Redesigning a Minibinder Against a STAS Domain Protein

The target was a STAS domain-containing protein from Sphingomonadaceae, possibly a single domain of a longer chain. Its binding site spanned strands, loops and a helical stretch, mixing hydrophobic side chains with acidic and basic ones.

Target sequence: MPRGARHTVTGILHLAPRGFELHVDGGGVWALDIMSWRRVRKLVGQRVTVVGTRSGFDLLDVHEMGLRHRLS

Starting binder, 75 residues: SRALAEAFFKGFRRIALSRLPVSEDRRRFRELAARLGDPEAEREVLRIYARFLGDPGMNSVDAEEEFSDVLDRHL

Computed backbone of the complex, before any changes:
Amino acid sequence: MPRGARHTVTGILHLAPRGFELHVDGGGVWALDIMSWRRVRKLVGQRVTVVGTRSGFDLLDVHEMGLRHRLS
Amino acid sequence: SRALAEAFFKGFRRIALSRLPVSEDRRRFRELAARLGDPEAEREVLRIYARFLGDPGMNSVDAEEEFSDVLDRHL
């Protein structure tokens, strides 16, 4: 199966009933598939930068997440 | 056992995030639970999932916490 394009996006992290969402600066929402939910839960409500691979219309498989726009 | 738990959580997240009918999501989850290979764990995660579907105050991360407790006891 071909891998989708890598995305780096910034927005406010939300926890909705069905899971984590990123409400992107400027508009739009990504559903986030995240393995490390315990750490990520602590970031809800904060502005985060997410690096992930698109695996659906509005779904990202998350590889990295952090509070800084530069994840280094 | 870690690989089994990781596959379970991945499967659950994909079901929770899906836009399929609830009946299809329930079927997929029953299959996922059966793959644990432990009847007690299977029964417990099915009960948690039913509550997740029926309780508007229970989000998917709350469900993952409870699943984690079950899997730690049985796997």

All structures and binding effects described here were computed, and confirming them would take experiments.

The binder's first helix lay against target Asp33, while its fourth helix and the preceding loop met target Leu15, Pro17 through Phe20, Trp37, Arg38 and Arg41. Each mutant was made from the best binder so far, called the working design, and compared with it.

As a result of Glu65Gly, predicted affinity held. In the fourth helix, Glu65 had rested against target Trp37 and formed a salt bridge with target Arg41, whereas glycine only grazed the tryptophan. Those contacts appeared dispensable, but removing them gained nothing, so the starting binder remained the working design.

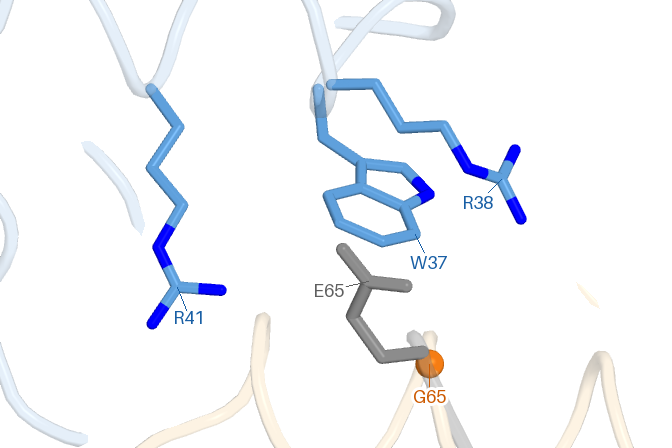
Glu65Gly beside target Trp37, Arg38 and Arg41, with the old residue in gray, the new in orange and the target's in blue. Throughout, dashed lines are the polar contacts of just the one model drawn; the text goes by what most predictions agree on, which may be fewer bonds.

In a word, the prediction for Asp25Glu with Asn59Thr was better. Glu25, in the second helix, preserved the salt bridge to target Arg18, and Thr59, in the loop, still lay against target Leu15 and Pro17. Binder Phe52 also gained contact with target Arg18. Glutamate's longer reach or threonine's methyl group may have improved the fit, but neither was tested alone. Both entered the working design.

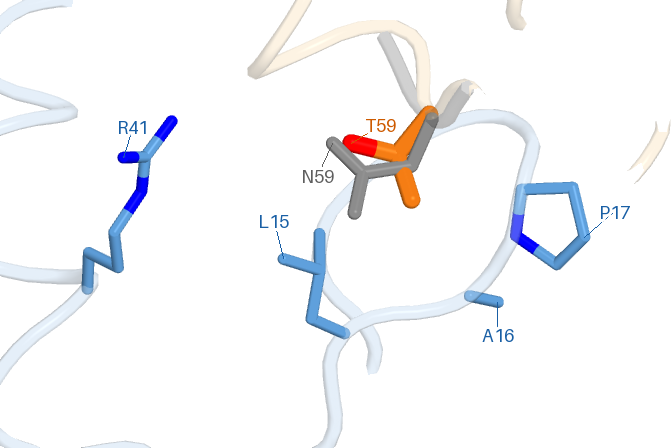
Asn59Thr beside target Leu15, Ala16, Pro17 and Arg41.

Ser60Trp was flagged in the prediction as probably far looser than the working design. At the start of the fourth helix, serine had hydrogen-bonded to the backbone of target Arg18 and Gly19. Tryptophan kept the main-chain bond to target Pro17 and spread across target Arg18, Gly19, Phe20 and Trp37, but gave up serine's other hydrogen bonds. The bridge from binder Asp62 to target Arg41 also disappeared. Extra packing apparently could not replace a small, well-placed hydroxyl.

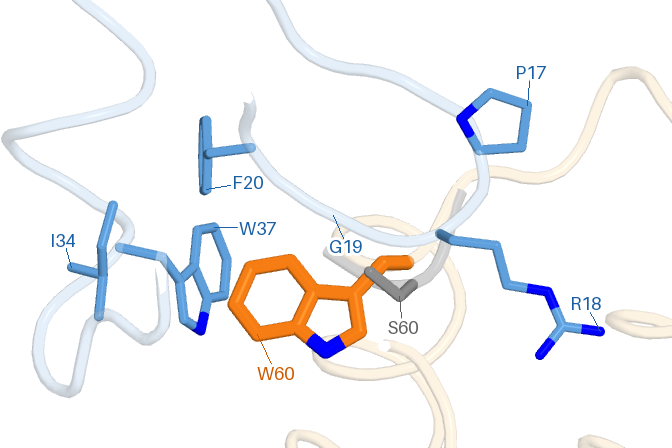
Ser60Trp among target Pro17, Arg18, Gly19, Phe20 and Trp37.

When Arg14Lys was introduced, the computed verdict was essentially no change. This first-helix arginine had bridged target Asp33 and Asp61, while lysine found no lasting partner. A positive charge near the acidic patch may have sufficed. Arginine was retained.

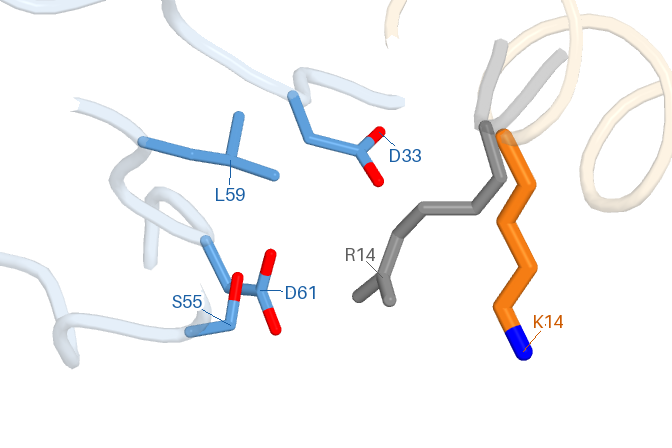
Arg14Lys near target Asp33, Ser55, Leu59 and Asp61.

With Val61Glu, the binder was expected to bind far less avidly. Valine, in the fourth helix, had nestled among target Leu15, Phe20, Trp37 and Arg41. The mutant could not be placed reliably on the target, so its contacts were unknown. Burying a carboxylate in this largely hydrophobic pocket was probably too costly, even with an arginine nearby.

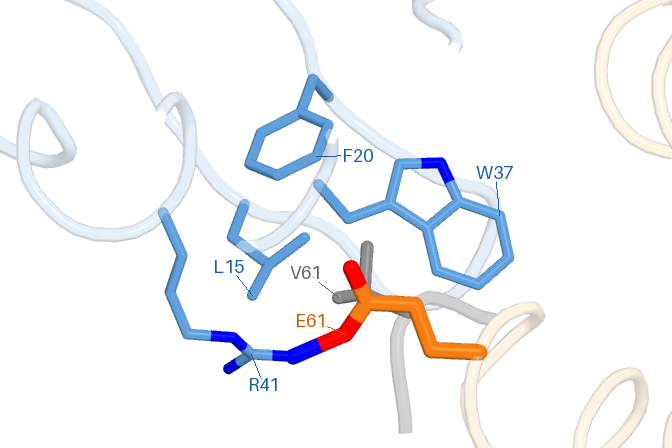
Val61Glu with target Leu15, Phe20, Trp37 and Arg41.

When Ser60Asp and Glu65Met were made together, predicted binding went down sharply. No trustworthy arrangement of the complex emerged. Aspartate could not donate hydrogen bonds to the target backbone as serine could, and methionine could not form the salt bridge to target Arg41. Since position 65 had tolerated glycine, Ser60Asp was the likelier cause, though it was not isolated.

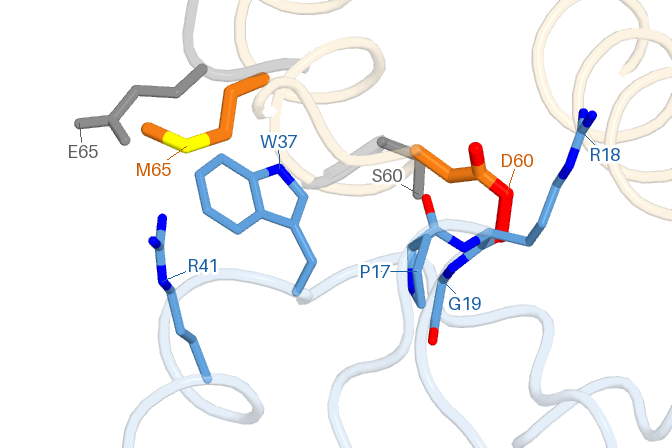
Ser60Asp and Glu65Met with target Pro17, Arg18, Gly19, Trp37 and Arg41.

Following Phe9Leu, modelled affinity held steady. Neither side chain made persistent contact from this first-helix position. Binder Lys10 picked up a salt bridge to target Asp33 without evident benefit, and the working design stayed as it was.

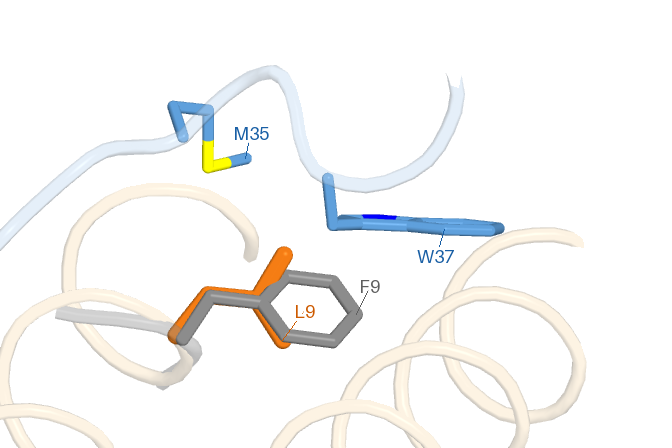
Phe9Leu near target Met35 and Trp37.

Summed up in a word, predicted binding with Glu64Met was better. Both side chains leaned on target Trp37 from the fourth helix, but flexible, nonpolar methionine plausibly suited the indole ring better than a carboxylate did. Neighboring binder Glu65 also gained a salt bridge to target Arg38. Met64 joined the working design.

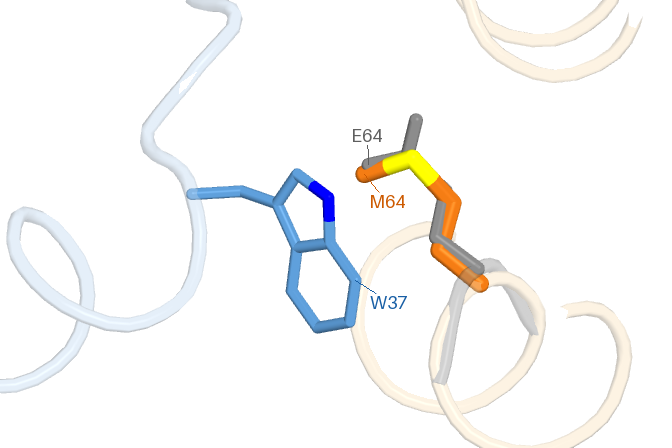
Glu64Met beside target Trp37.

Glu6Asp registered in the prediction as probably indistinguishable from the working design. Glutamate in the first helix had only brushed target Met35, and the shorter aspartate made no regular contact, so there seemed little to lose. Binder Arg19 gained a bridge to target Asp58, but the mutation was not kept.

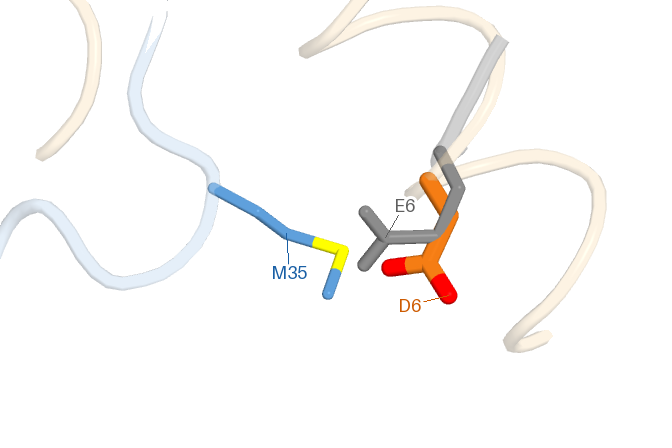
Glu6Asp near target Met35.

For Glu65Asp, the computed verdict was no appreciable change. Glutamate had lain against target Trp37 and Arg38, pairing with the latter's charge. Aspartate instead hydrogen-bonded to the tryptophan and bridged target Arg41, while binder Phe9 gained contact with target Trp37. The exchange looked roughly even, and Glu65 stayed.

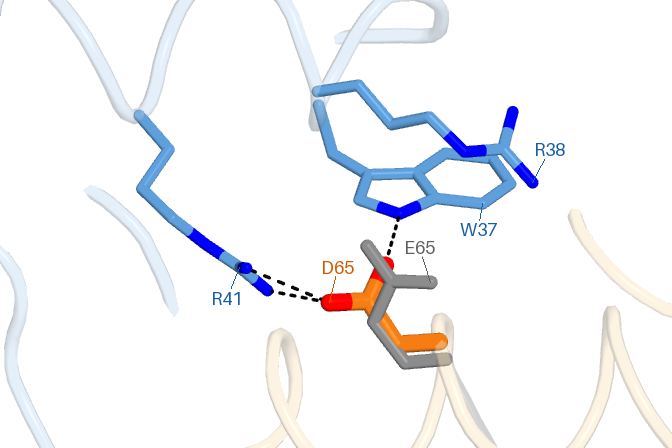
Glu65Asp beside target Trp37, Arg38 and Arg41.

With Arg14Phe and Phe52Val, the binder was predicted to hold the target much less avidly. Position 14 lost its bridges to target Asp33 and Asp61, and position 52, in the third helix, no longer rested against target Arg18. Neither replacement found a stable contact, and either loss could have contributed.

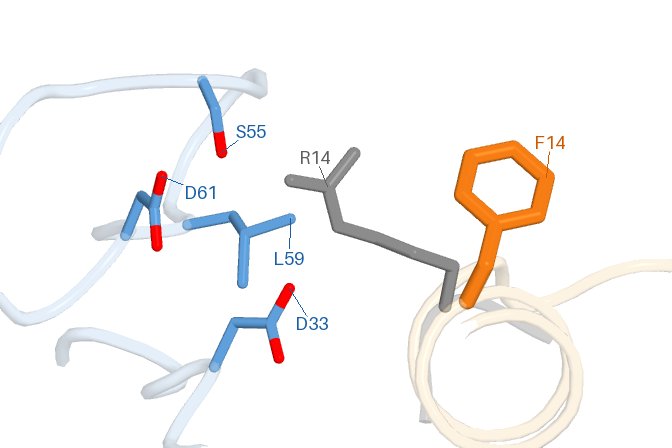
Arg14Phe near target Asp33, Ser55, Leu59 and Asp61.

When Ala16Phe was made, modelled binding went down steeply. Alanine, in the first helix, had offered a backbone hydrogen bond to target Arg18. Phenylalanine pressed against that arginine instead, while binder Phe52 lost contact with it and binder Arg13 left target Ile34. The large ring probably crowded a closely fitted region.

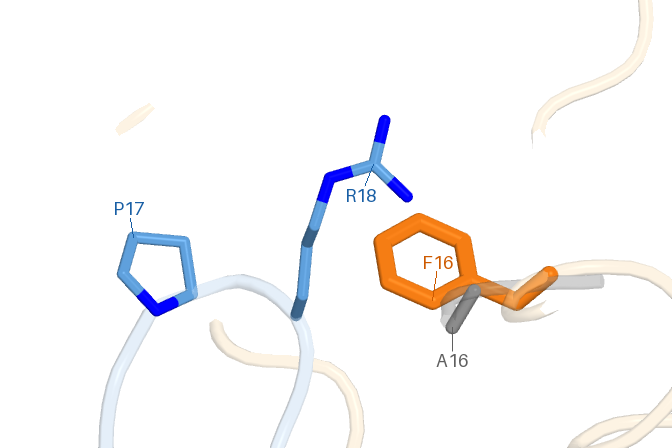
Ala16Phe beside target Pro17 and Arg18.

As a result of Arg19Ile and Glu65Arg, predicted affinity decreased greatly. Arg19, in a loop, had only skimmed target Phe57 and Asp58, whereas Glu65 had paired with target Arg38. The mutant's placement was too uncertain to show new contacts. Repulsion between the new arginine and target Arg38 and Arg41 was plausible, but an effect of the loop mutation could not be excluded.

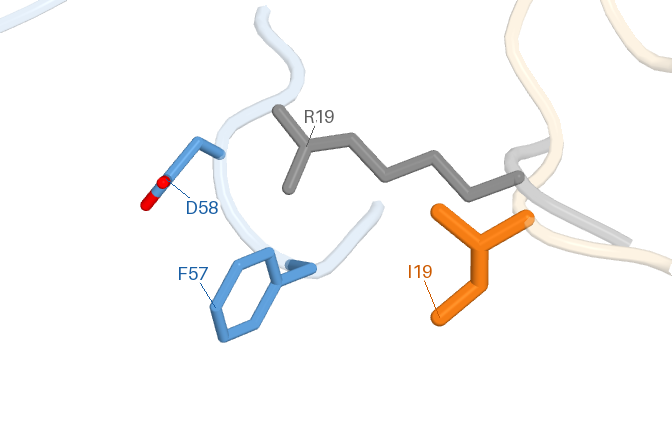
Arg19Ile, overlaid on the earlier design's pose, near target Phe57 and Asp58.

In a word, the prediction for Arg14Tyr was worse. Tyrosine gave up the bridges to target Asp33 and Asp61 and formed nothing durable in return. Lysine had lost the same bridges harmlessly, so the penalty more likely came from removing the positive charge or adding an aromatic ring.

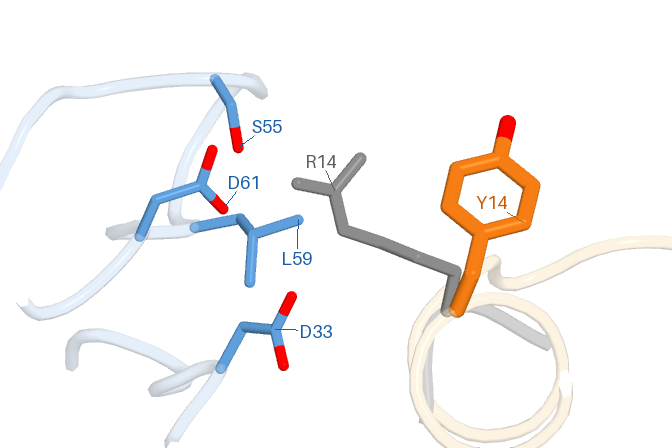
Arg14Tyr near target Asp33, Ser55, Leu59 and Asp61.

Leu17Ile with Met58Tyr was flagged by the computation as probably much looser than the working design. In the first helix, position 17 shifted its packing from target Asp33 to target Leu59, while loop position 58 still only grazed target Pro17. Target Trp37 lost contact with binder Glu65 and gained it with binder Phe9. These modest changes did not explain so large a decline.

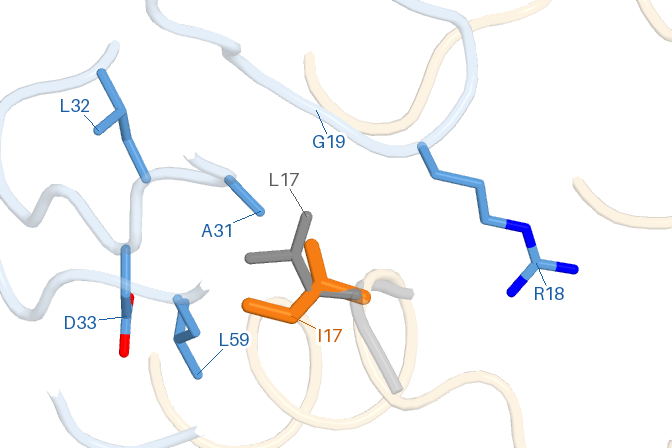
Leu17Ile among target Arg18, Ala31, Leu32, Asp33 and Leu59.

When Thr59Asn and Ser68Asp were introduced, the predicted verdict was no real change. The restored asparagine still met target Leu15 and Pro17. In the fourth helix, Asp68 replaced serine's hydrogen bond to target Arg38 with a salt bridge, but binder Glu65 lost its own bridge there, perhaps cancelling any gain. The pair was not adopted.

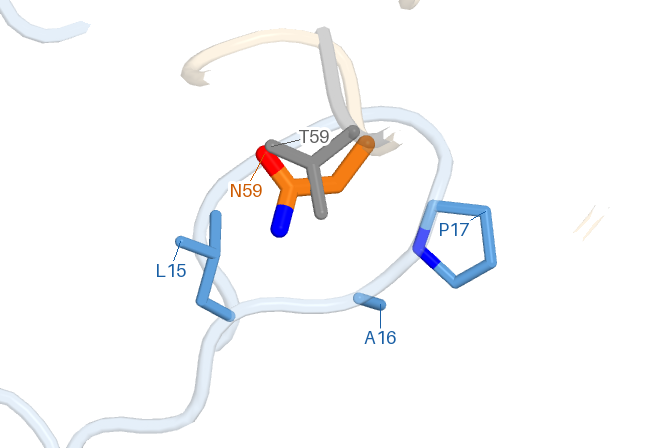
Thr59Asn beside target Leu15, Ala16 and Pro17.

The best design therefore carried Asp25Glu, Asn59Thr and Glu64Met. Its interface was modelled with confidence, and it was predicted to bind far better than the starting binder.

Final sequence: SRALAEAFFKGFRRIALSRLPVSEERRRFRELAARLGDPEAEREVLRIYARFLGDPGMTSVDAMEEFSDVLDRHL

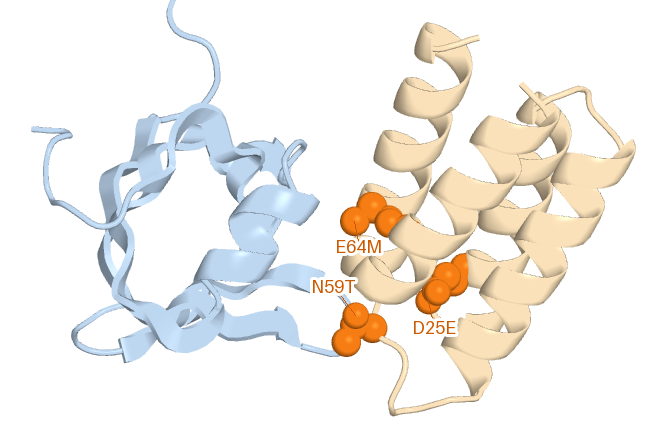
The final complex, with the target in pale blue, the binder in pale orange and the side chains that differ from the start as orange spheres.

Overall, the predictions favored a binder anchored by a small hydrogen-bond donor at position 60, against the target's Pro17 to Gly19 backbone, and by nonpolar side chains at 61 and 64, facing the target's hydrophobic pocket and Trp37. Around target Arg18 they favored a small residue at binder position 16, with less direct support for Phe52 and for Glu25, which arrived together with Thr59. Near target Asp33 and Asp61, either arginine or lysine served at binder position 14. Binder positions 6, 9 and 65 tolerated the single mutations tried. The predictions argued against bulky rings at 14, 16 and 60 and an acid at 61, and, on the weaker evidence of paired mutations, against an acid at 60, a positive charge at 65, and Ile17 combined with Tyr58.